User: The target is a DUF192 domain-containing protein from Bacillales.

Target sequence: MQVIDRQTNQLIVQDLKTAYTFWARLKGLMMTKSLSENAGLHIAPCPSIHTFFMTYSIDVIYLNERKEVIGIEENLSPGKIGRRFSGAKSVIELPAGRIREVSITAGQVLAFVNGENEQVS

Starting minibinder: GRPPLSFDEIMRRLDAVEAFFKRVVRAQFAKGGPAKAREAIARFERKMRGFRRDLRRLARRSNAAFNKYAQAFIEAYNEKLDDMEAEVAAQ

Co-folded model of the target and the binder:
Amino acid sequence: MQVIDRQTNQLIVQDLKTAYTFWARLKGLMMTKSLSENAGLHIAPCPSIHTFFMTYSIDVIYLNERKEVIGIEENLSPGKIGRRFSGAKSVIELPAGRIREVSITAGQVLAFVNGENEQVS
Amino acid sequence: GRPPLSFDEIMRRLDAVEAFFKRVVRAQFAKGGPAKAREAIARFERKMRGFRRDLRRLARRSNAAFNKYAQAFIEAYNEKLDDMEAEVAAQ
């Protein structure tokens, strides 16, 4: 599954992984996942994150229910608590530097698209 | 900042975080996933053992750094576990 900017169609995440179940989110607390260079991880429900037990820095996008970007954090190093953004319902974790690379900013609305069923609208 | 805590108080609070994790996990998987509960608990216990070892080393180098880092961990995990416990209770 891919993530694009709905306004520009710019590719943000080529390979989106998801953590929507209780078990998947619990595994995140145990740090049993890794994030490849072209991947992203969408965690929902999830209003905030931390990086304890991580071994690499990440970028974080904070989303409301409409998948609108309401906050970002760049280069969040291991062993930190992420910022809180009012109205955050989920987050996308990205490799460090990805936000700057694609110029993600607050106010953008994201679309989640399947490679076989590309979103038309 | 938080006021500094003694080494023993911090270790006691870490024990409480670990107990809280186990309680939430057991509650979630009581009916449908005892193997998942055992796996999650075993993995967390291993992580906490290494973390405590690393914290003991940090405390010997700097009590201020130890306090800052350990208290941030305790806060982050208690917050997440509170949220997950509420989710379990709502099922």
């Amino acid at each position: 599954m891919q993530v694009i900017d709905r306004q520009t169609n710019q590719l943000i995440v080529q390979d989106l992984k998801t953590a929507y179940t209780f078990w998947a989110r619990l595994k995140g607390l145990m740090m049993t996942k890794s994030l490849s260079e072209n991947a992203g991880l969408h965690i929902a429900p999830c209003p905030s994150i931390h990086t304890f037990f991580m071994t690499y820095s990440i970028d974080v996008i904070y989303l409301n229910e409409r998948k609108e970007v309401i906050g970002i954090e760049e280069n969040l190093s291991p062993g930190k608590i992420g910022r809180r953004f009012s109205g955050a319902k989920s987050v996308i974790e990205l490799p460090a530097g990805r936000i700057r690379e694609v110029s993600i900013t607050a106010g953008q609305v994201l679309a989640f698209v399947n490679g076989e069923n590309e979103q038309v609208s | 900042g938080r006021p500094p805590l003694s080494f023993d108080e911090i270790m006691r609070r870490l024990d409480a975080v670990e107990a809280f994790f186990k309680r939430v996990v057991r509650a979630q998987f009581a009916k449908g996933g005892p193997a998942k509960a055992r796996e999650a608990i075993a993995r967390f216990e291993r992580k906490m053992r290494g973390f405590r070892r690393d914290l003991r080393r940090l405390a010997r180098r700097s009590n201020a750094a130890f306090n800052k880092y350990a208290q941030a961990f305790i806060e982050a995990y208690n917050e997440k576990l509170d949220d997950m416990e509420a989710e379990v209770a709502a099922q």

All structures and binding changes here are computed predictions, not observations.

In binder helix 2, Glu39 has no stable contact, Phe44 grazes target Met30 and Phe53, and Lys47 rests on that Phe53. Does E39D/F44Y/K47R gain or lose affinity?

Advisor: It loses much of its predicted affinity. No reliable bound arrangement emerges, and the three mutations' effects cannot be separated.

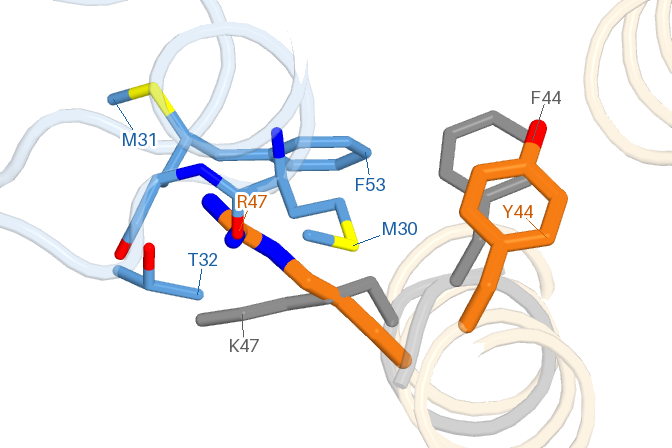
K47R and F44Y overlaid on the earlier pose near target Met30 and Phe53, with old side chains gray, new ones orange and target residues blue. Only one of the repeated predictions is pictured each time, with dashes for its possible hydrogen bonds; the text follows the consensus of the predictions, so the two can differ.

User: Binder Val25, in helix 1, touches target Leu26. In helix 3, Ala76 meets target His50, Phe52 and Ile81, while Tyr77 contacts target Leu29, His50, Phe52 and Phe53 and hydrogen-bonds to Leu29's backbone. Does V25K/A76M/Y77R reduce affinity?

Advisor: Yes, predicted affinity falls sharply, and the binder's placement becomes uncertain. Two new charges on a largely nonpolar surface could be costly, as could added bulk at 76.

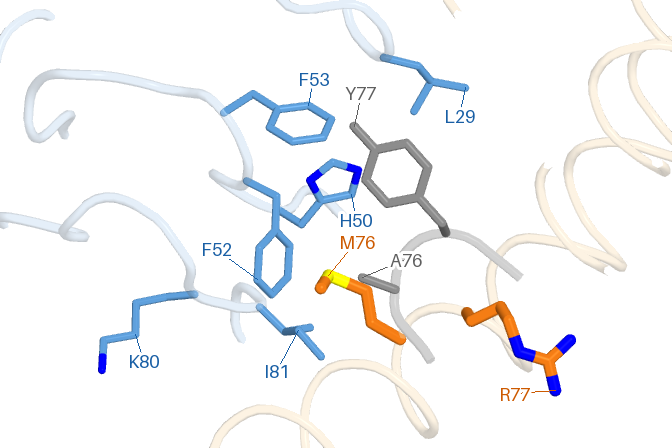
Y77R and A76M overlaid on the earlier pose near target Leu29, His50, Phe52 and Phe53.

User: Will the target be bound less tightly after A76L alone, replacing the alanine against target His50, Phe52 and Ile81?

Advisor: Yes, far less tightly in the prediction, with no dependable pose. The space probably fits a methyl group but not leucine.

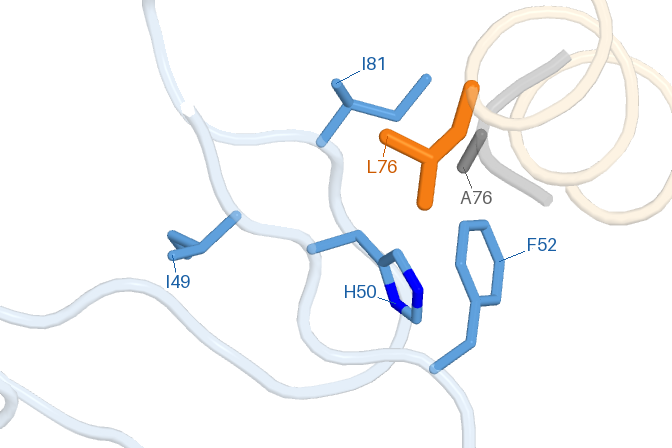
A76L overlaid on the earlier pose near target His50, Phe52 and Ile81.

User: Assess whether K47W, replacing the lysine on target Phe53, is likely to gain or lose affinity.

Advisor: A large loss is predicted. Without a trustworthy pose the cause is uncertain, but a rigid indole may not fit where a flexible chain does.

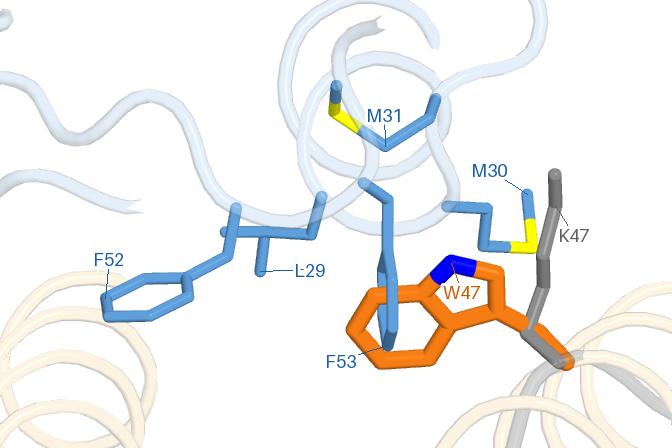
K47W overlaid on the earlier pose near target Met30 and Phe53.

User: Binder Lys80, in helix 3, lies against target Leu29 and His50 and hydrogen-bonds to target Ser48's backbone. Sort K80A: stronger binder, weaker binder, or no change.

Advisor: A much weaker predicted binder, with no clear docking position. Alanine presumably gives up both the long chain's packing and its hydrogen bond.

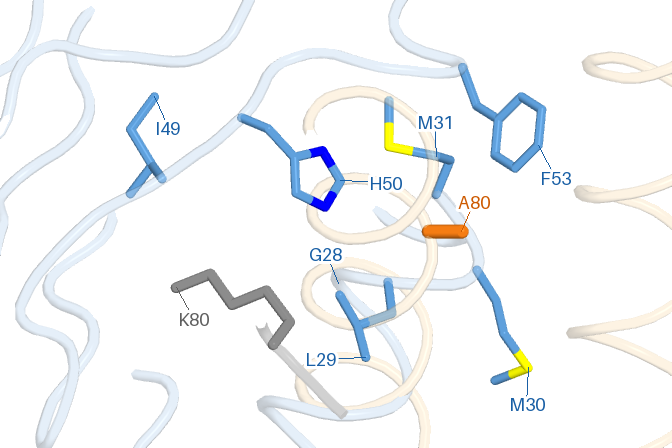
K80A overlaid on the earlier pose near target Leu29 and His50.

User: Binder Arg43, in helix 2, touches target Met30. Is R43N a help, a hindrance, or neither?

Advisor: Neither, really; predicted binding is about the same. Asn43 still touches Met30, and binder Glu39 now meets target Trp23. Arginine's charge seems dispensable, but the start remains the working design.

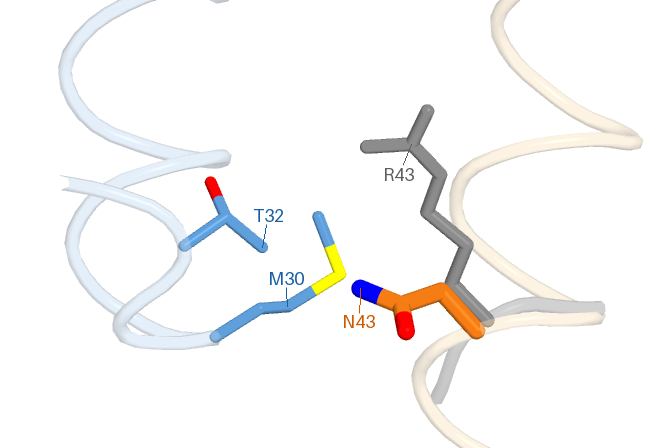
R43N beside target Met30 and Thr32.

User: Binder Phe29, in helix 1, leans on target Trp23. Tell me whether F29G gains or loses affinity.

Advisor: It gains a great deal of predicted affinity and becomes the working design. Gly29 hardly reaches Trp23, but binder Val25 and Gln28 now contact that ring, while Ala40 lets go. Removing bulk may let the tryptophan settle against helix 1.

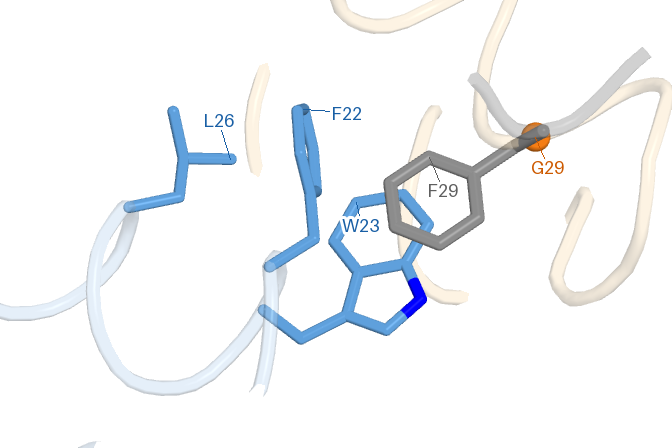
F29G beside target Phe22, Trp23 and Leu26.

User: Binder Phe51, in helix 2, touches target Phe53. In helix 3, Glu87 forms a salt bridge with target Arg25, and Val88 meets target Phe22. Does F51M/E87A/V88A reduce affinity?

Advisor: Yes, modelled affinity drops steeply, and no convincing complex forms. Removing a charge pair and altering two nonpolar contacts could each contribute.

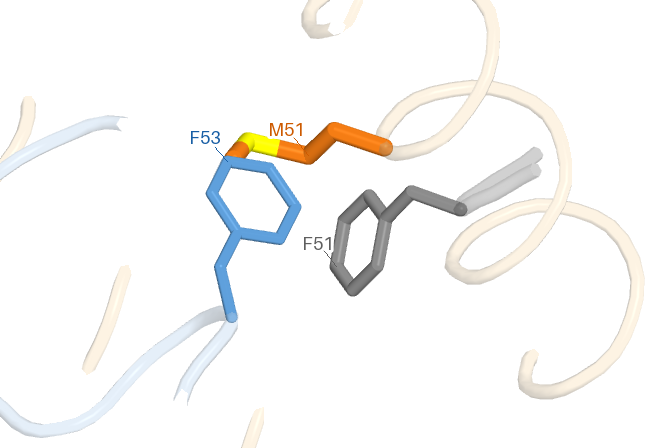
F51M overlaid on the earlier pose near target Phe53.

User: Binder Ala72, in helix 3, only brushes target Phe52 and Ile81. Will the target be bound less tightly after A72D?

Advisor: Yes, binding is predicted to be far weaker. Asp72 rests against Ile81. A carboxylate beside nonpolar groups may be costly in this particular design, though the contacts don't establish that.

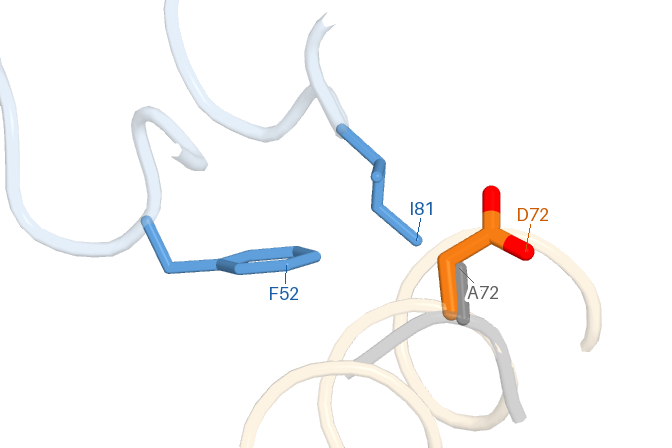
A72D beside target Phe52 and Ile81.

User: Binder Gly29 skims target Trp23. Is G29I likely to gain or lose affinity?

Advisor: It is expected to lose affinity. Ile29 finds no lasting contact, although binder Met84 picks up target Arg25. As with phenylalanine, bulk here may hinder the fit around Trp23.

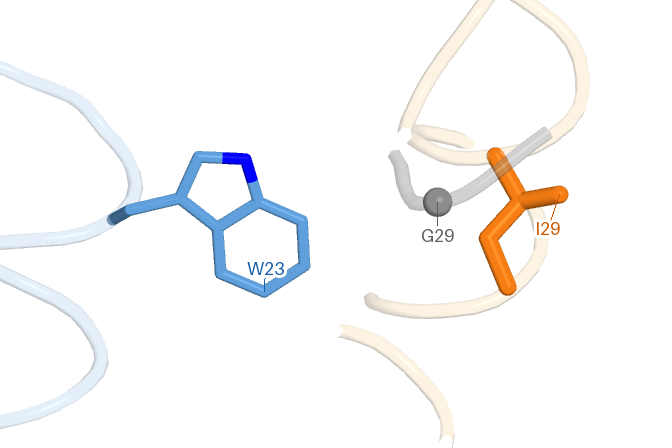
G29I beside target Trp23.

User: Binder Phe21, in helix 1, sits against target Leu26 and Met30. Which bin suits F21Y: stronger, weaker, or no change?

Advisor: Much weaker, by prediction. Tyr21 holds no stable contact, and binder Lys80 loses its packing against target His50. The added hydroxyl probably suits this greasy patch poorly.

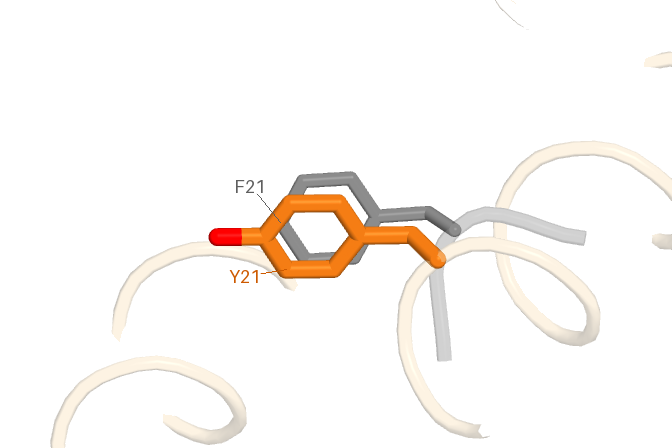
F21Y with the old binder overlaid on the new pose, and no target residue near enough to draw.

User: Binder Gly33, in a loop, grazes target Trp23. Arg43 now only brushes target Met30, as Ala72 does target Phe52 and Ile81. What is your verdict on G33E/R43T/A72D: help, hindrance, or neither?

Advisor: A help to predicted binding, and this variant becomes the working design. Glu33 lies against Trp23 and hydrogen-bonds to it, Thr43 packs against Met30, and Asp72 meets Ileu81's side of the patch. Since A72D alone is harmful, the other two mutations presumably outweigh or alter its effect, but neither can take sole credit.

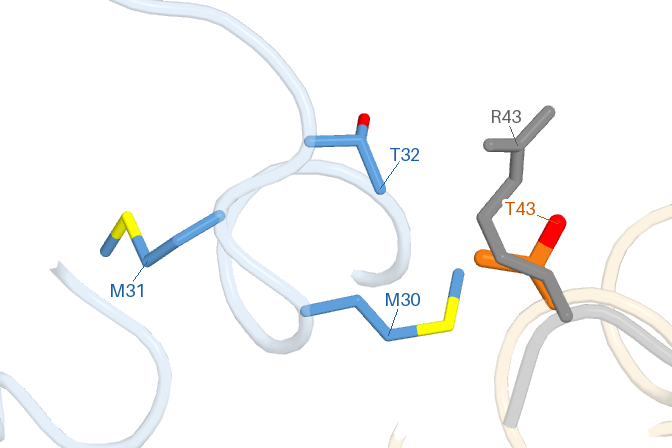
R43T beside target Met30, Met31 and Thr32.

User: Does E33H, replacing the glutamate that touches and hydrogen-bonds to target Trp23, gain or lose affinity?

Advisor: Neither; computed affinity is roughly unchanged, so Glu33 stays. His33 keeps the packing without the hydrogen bond, suggesting that bond is not essential.

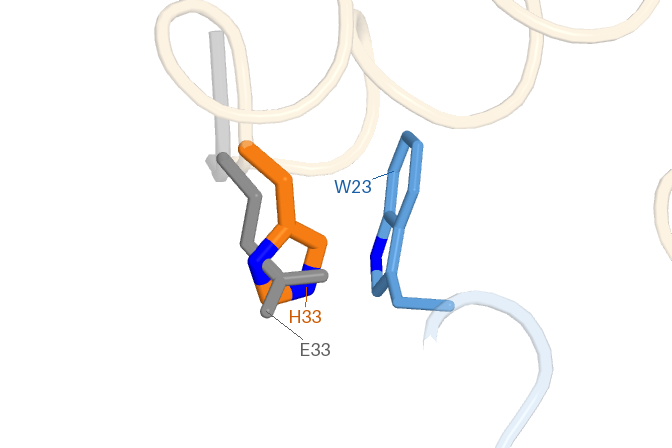
E33H beside target Trp23.

User: Binder Met84, in helix 3, contacts target Phe22 and Leu26. Does M84F reduce affinity?

Advisor: No, predicted affinity seems steady. Phe84 keeps both contacts and adds target Arg25 and Leu29, but binder Val24 loses target Phe22 and binder Lys80 loses target His50. These shifts may cancel, and Met84 stays.

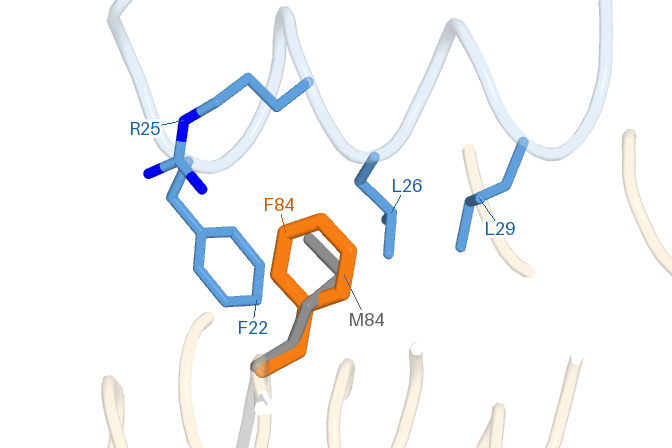
M84F beside target Phe22, Arg25, Leu26 and Leu29.

User: Binder Phe21 touches target Leu26 and Met30, Gln28 in helix 1 touches target Phe22 and Trp23, and Phe51 touches target Phe53. Will binding be less tight after F21S/Q28Y/F51Y?

Advisor: Yes, less tight as modelled. Ser21 keeps only Met30, Tyr28 adds Leu26, and Tyr51 retains Phe53. Binder Val25 trades target Trp23 for Met30, while binder Glu39 and Ala40 gain target Met31 and Trp23, respectively. Binder Val24 loses target Phe22, and Glu33 loses its hydrogen bond. The rearrangement may not repay the missing ring at 21, though no mutation is isolated.

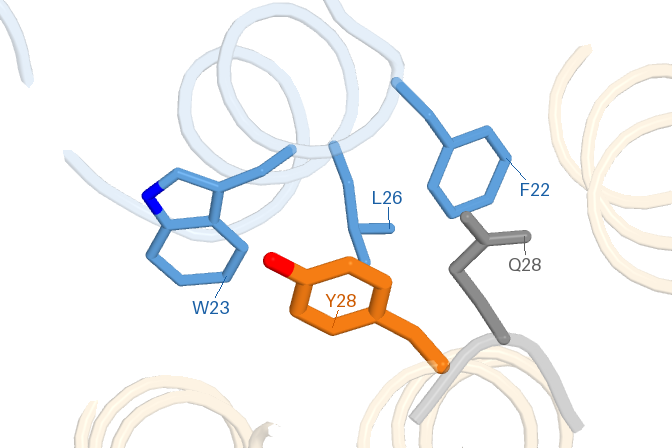
Q28Y beside target Phe22, Trp23 and Leu26.

User: Binder Gln28 meets target Phe22 and Trp23, Asp72 meets target Ile81, and Ala76 meets target His50, Phe52 and Ile81. Assess whether Q28Y/D72M/A76T is likely to gain or lose affinity.

Advisor: Likely to lose heavily, according to the prediction. Tyr28 keeps the same partners, Met72 adds Phe52, and Thr76 loses Ile81. Crowding at 76 would agree with A76L, but the other mutations may contribute.

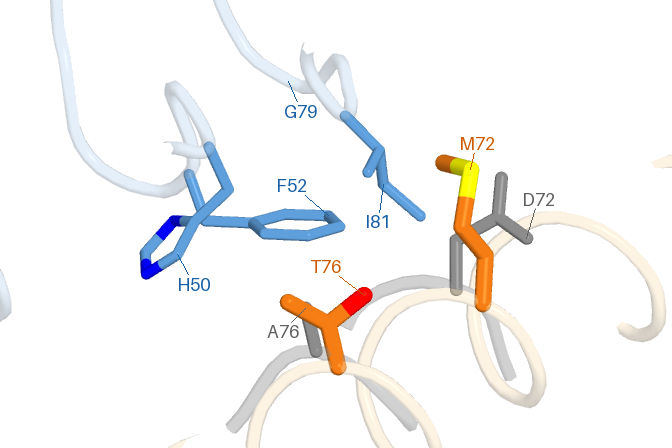
A76T and D72M beside target His50, Phe52, Gly79 and Ile81.

User: Which design is best overall, and what does this target want?

Advisor: The best carries F29G/G33E/R43T/A72D and is predicted to bind far better than the start.

Its sequence: GRPPLSFDEIMRRLDAVEAFFKRVVRAQGAKGEPAKAREAIATFERKMRGFRRDLRRLARRSNAAFNKYAQDFIEAYNEKLDDMEAEVAAQ

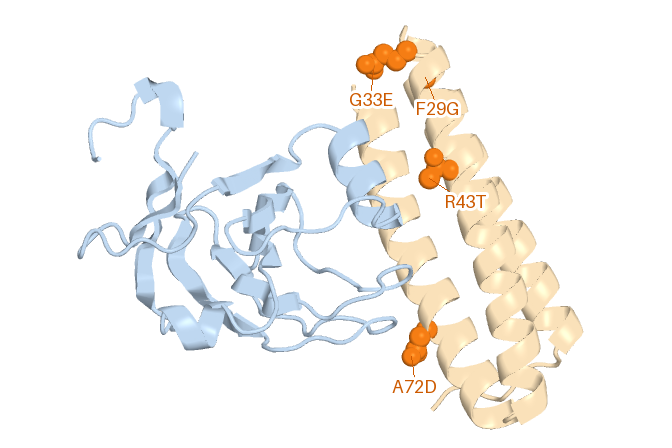
The final complex, with the target pale blue, the binder pale orange and side chains that differ from the start as orange spheres.

The predictions favor covering two largely nonpolar target patches. Around target Phe22, Trp23, Leu26 and Met30, they favor binder Phe21, valines at 24, 25 and 88, methionine or phenylalanine at 84, and glycine at 29. Glutamate or histidine at binder position 33 can lie against the tryptophan, while 43 accepts smaller polar residues.

Around target His50, Phe52, Phe53 and Ile81, they favor a small binder Ala76 and long, flexible Lys47 and Lys80. The best design also keeps aromatics at 44, 51, 69, 73 and 77, hydrogen bonds from Tyr77 and Lys80 to the target backbone, and salt bridges from Glu79 and Glu87 to target Arg84 and Arg25, although most of these are not tested singly.

The predictions disfavor bulk at binder positions 29 and 76, tyrosine at 21, tryptophan at 47, trimming Lys80 to alanine, and Asp72 without its accompanying mutations.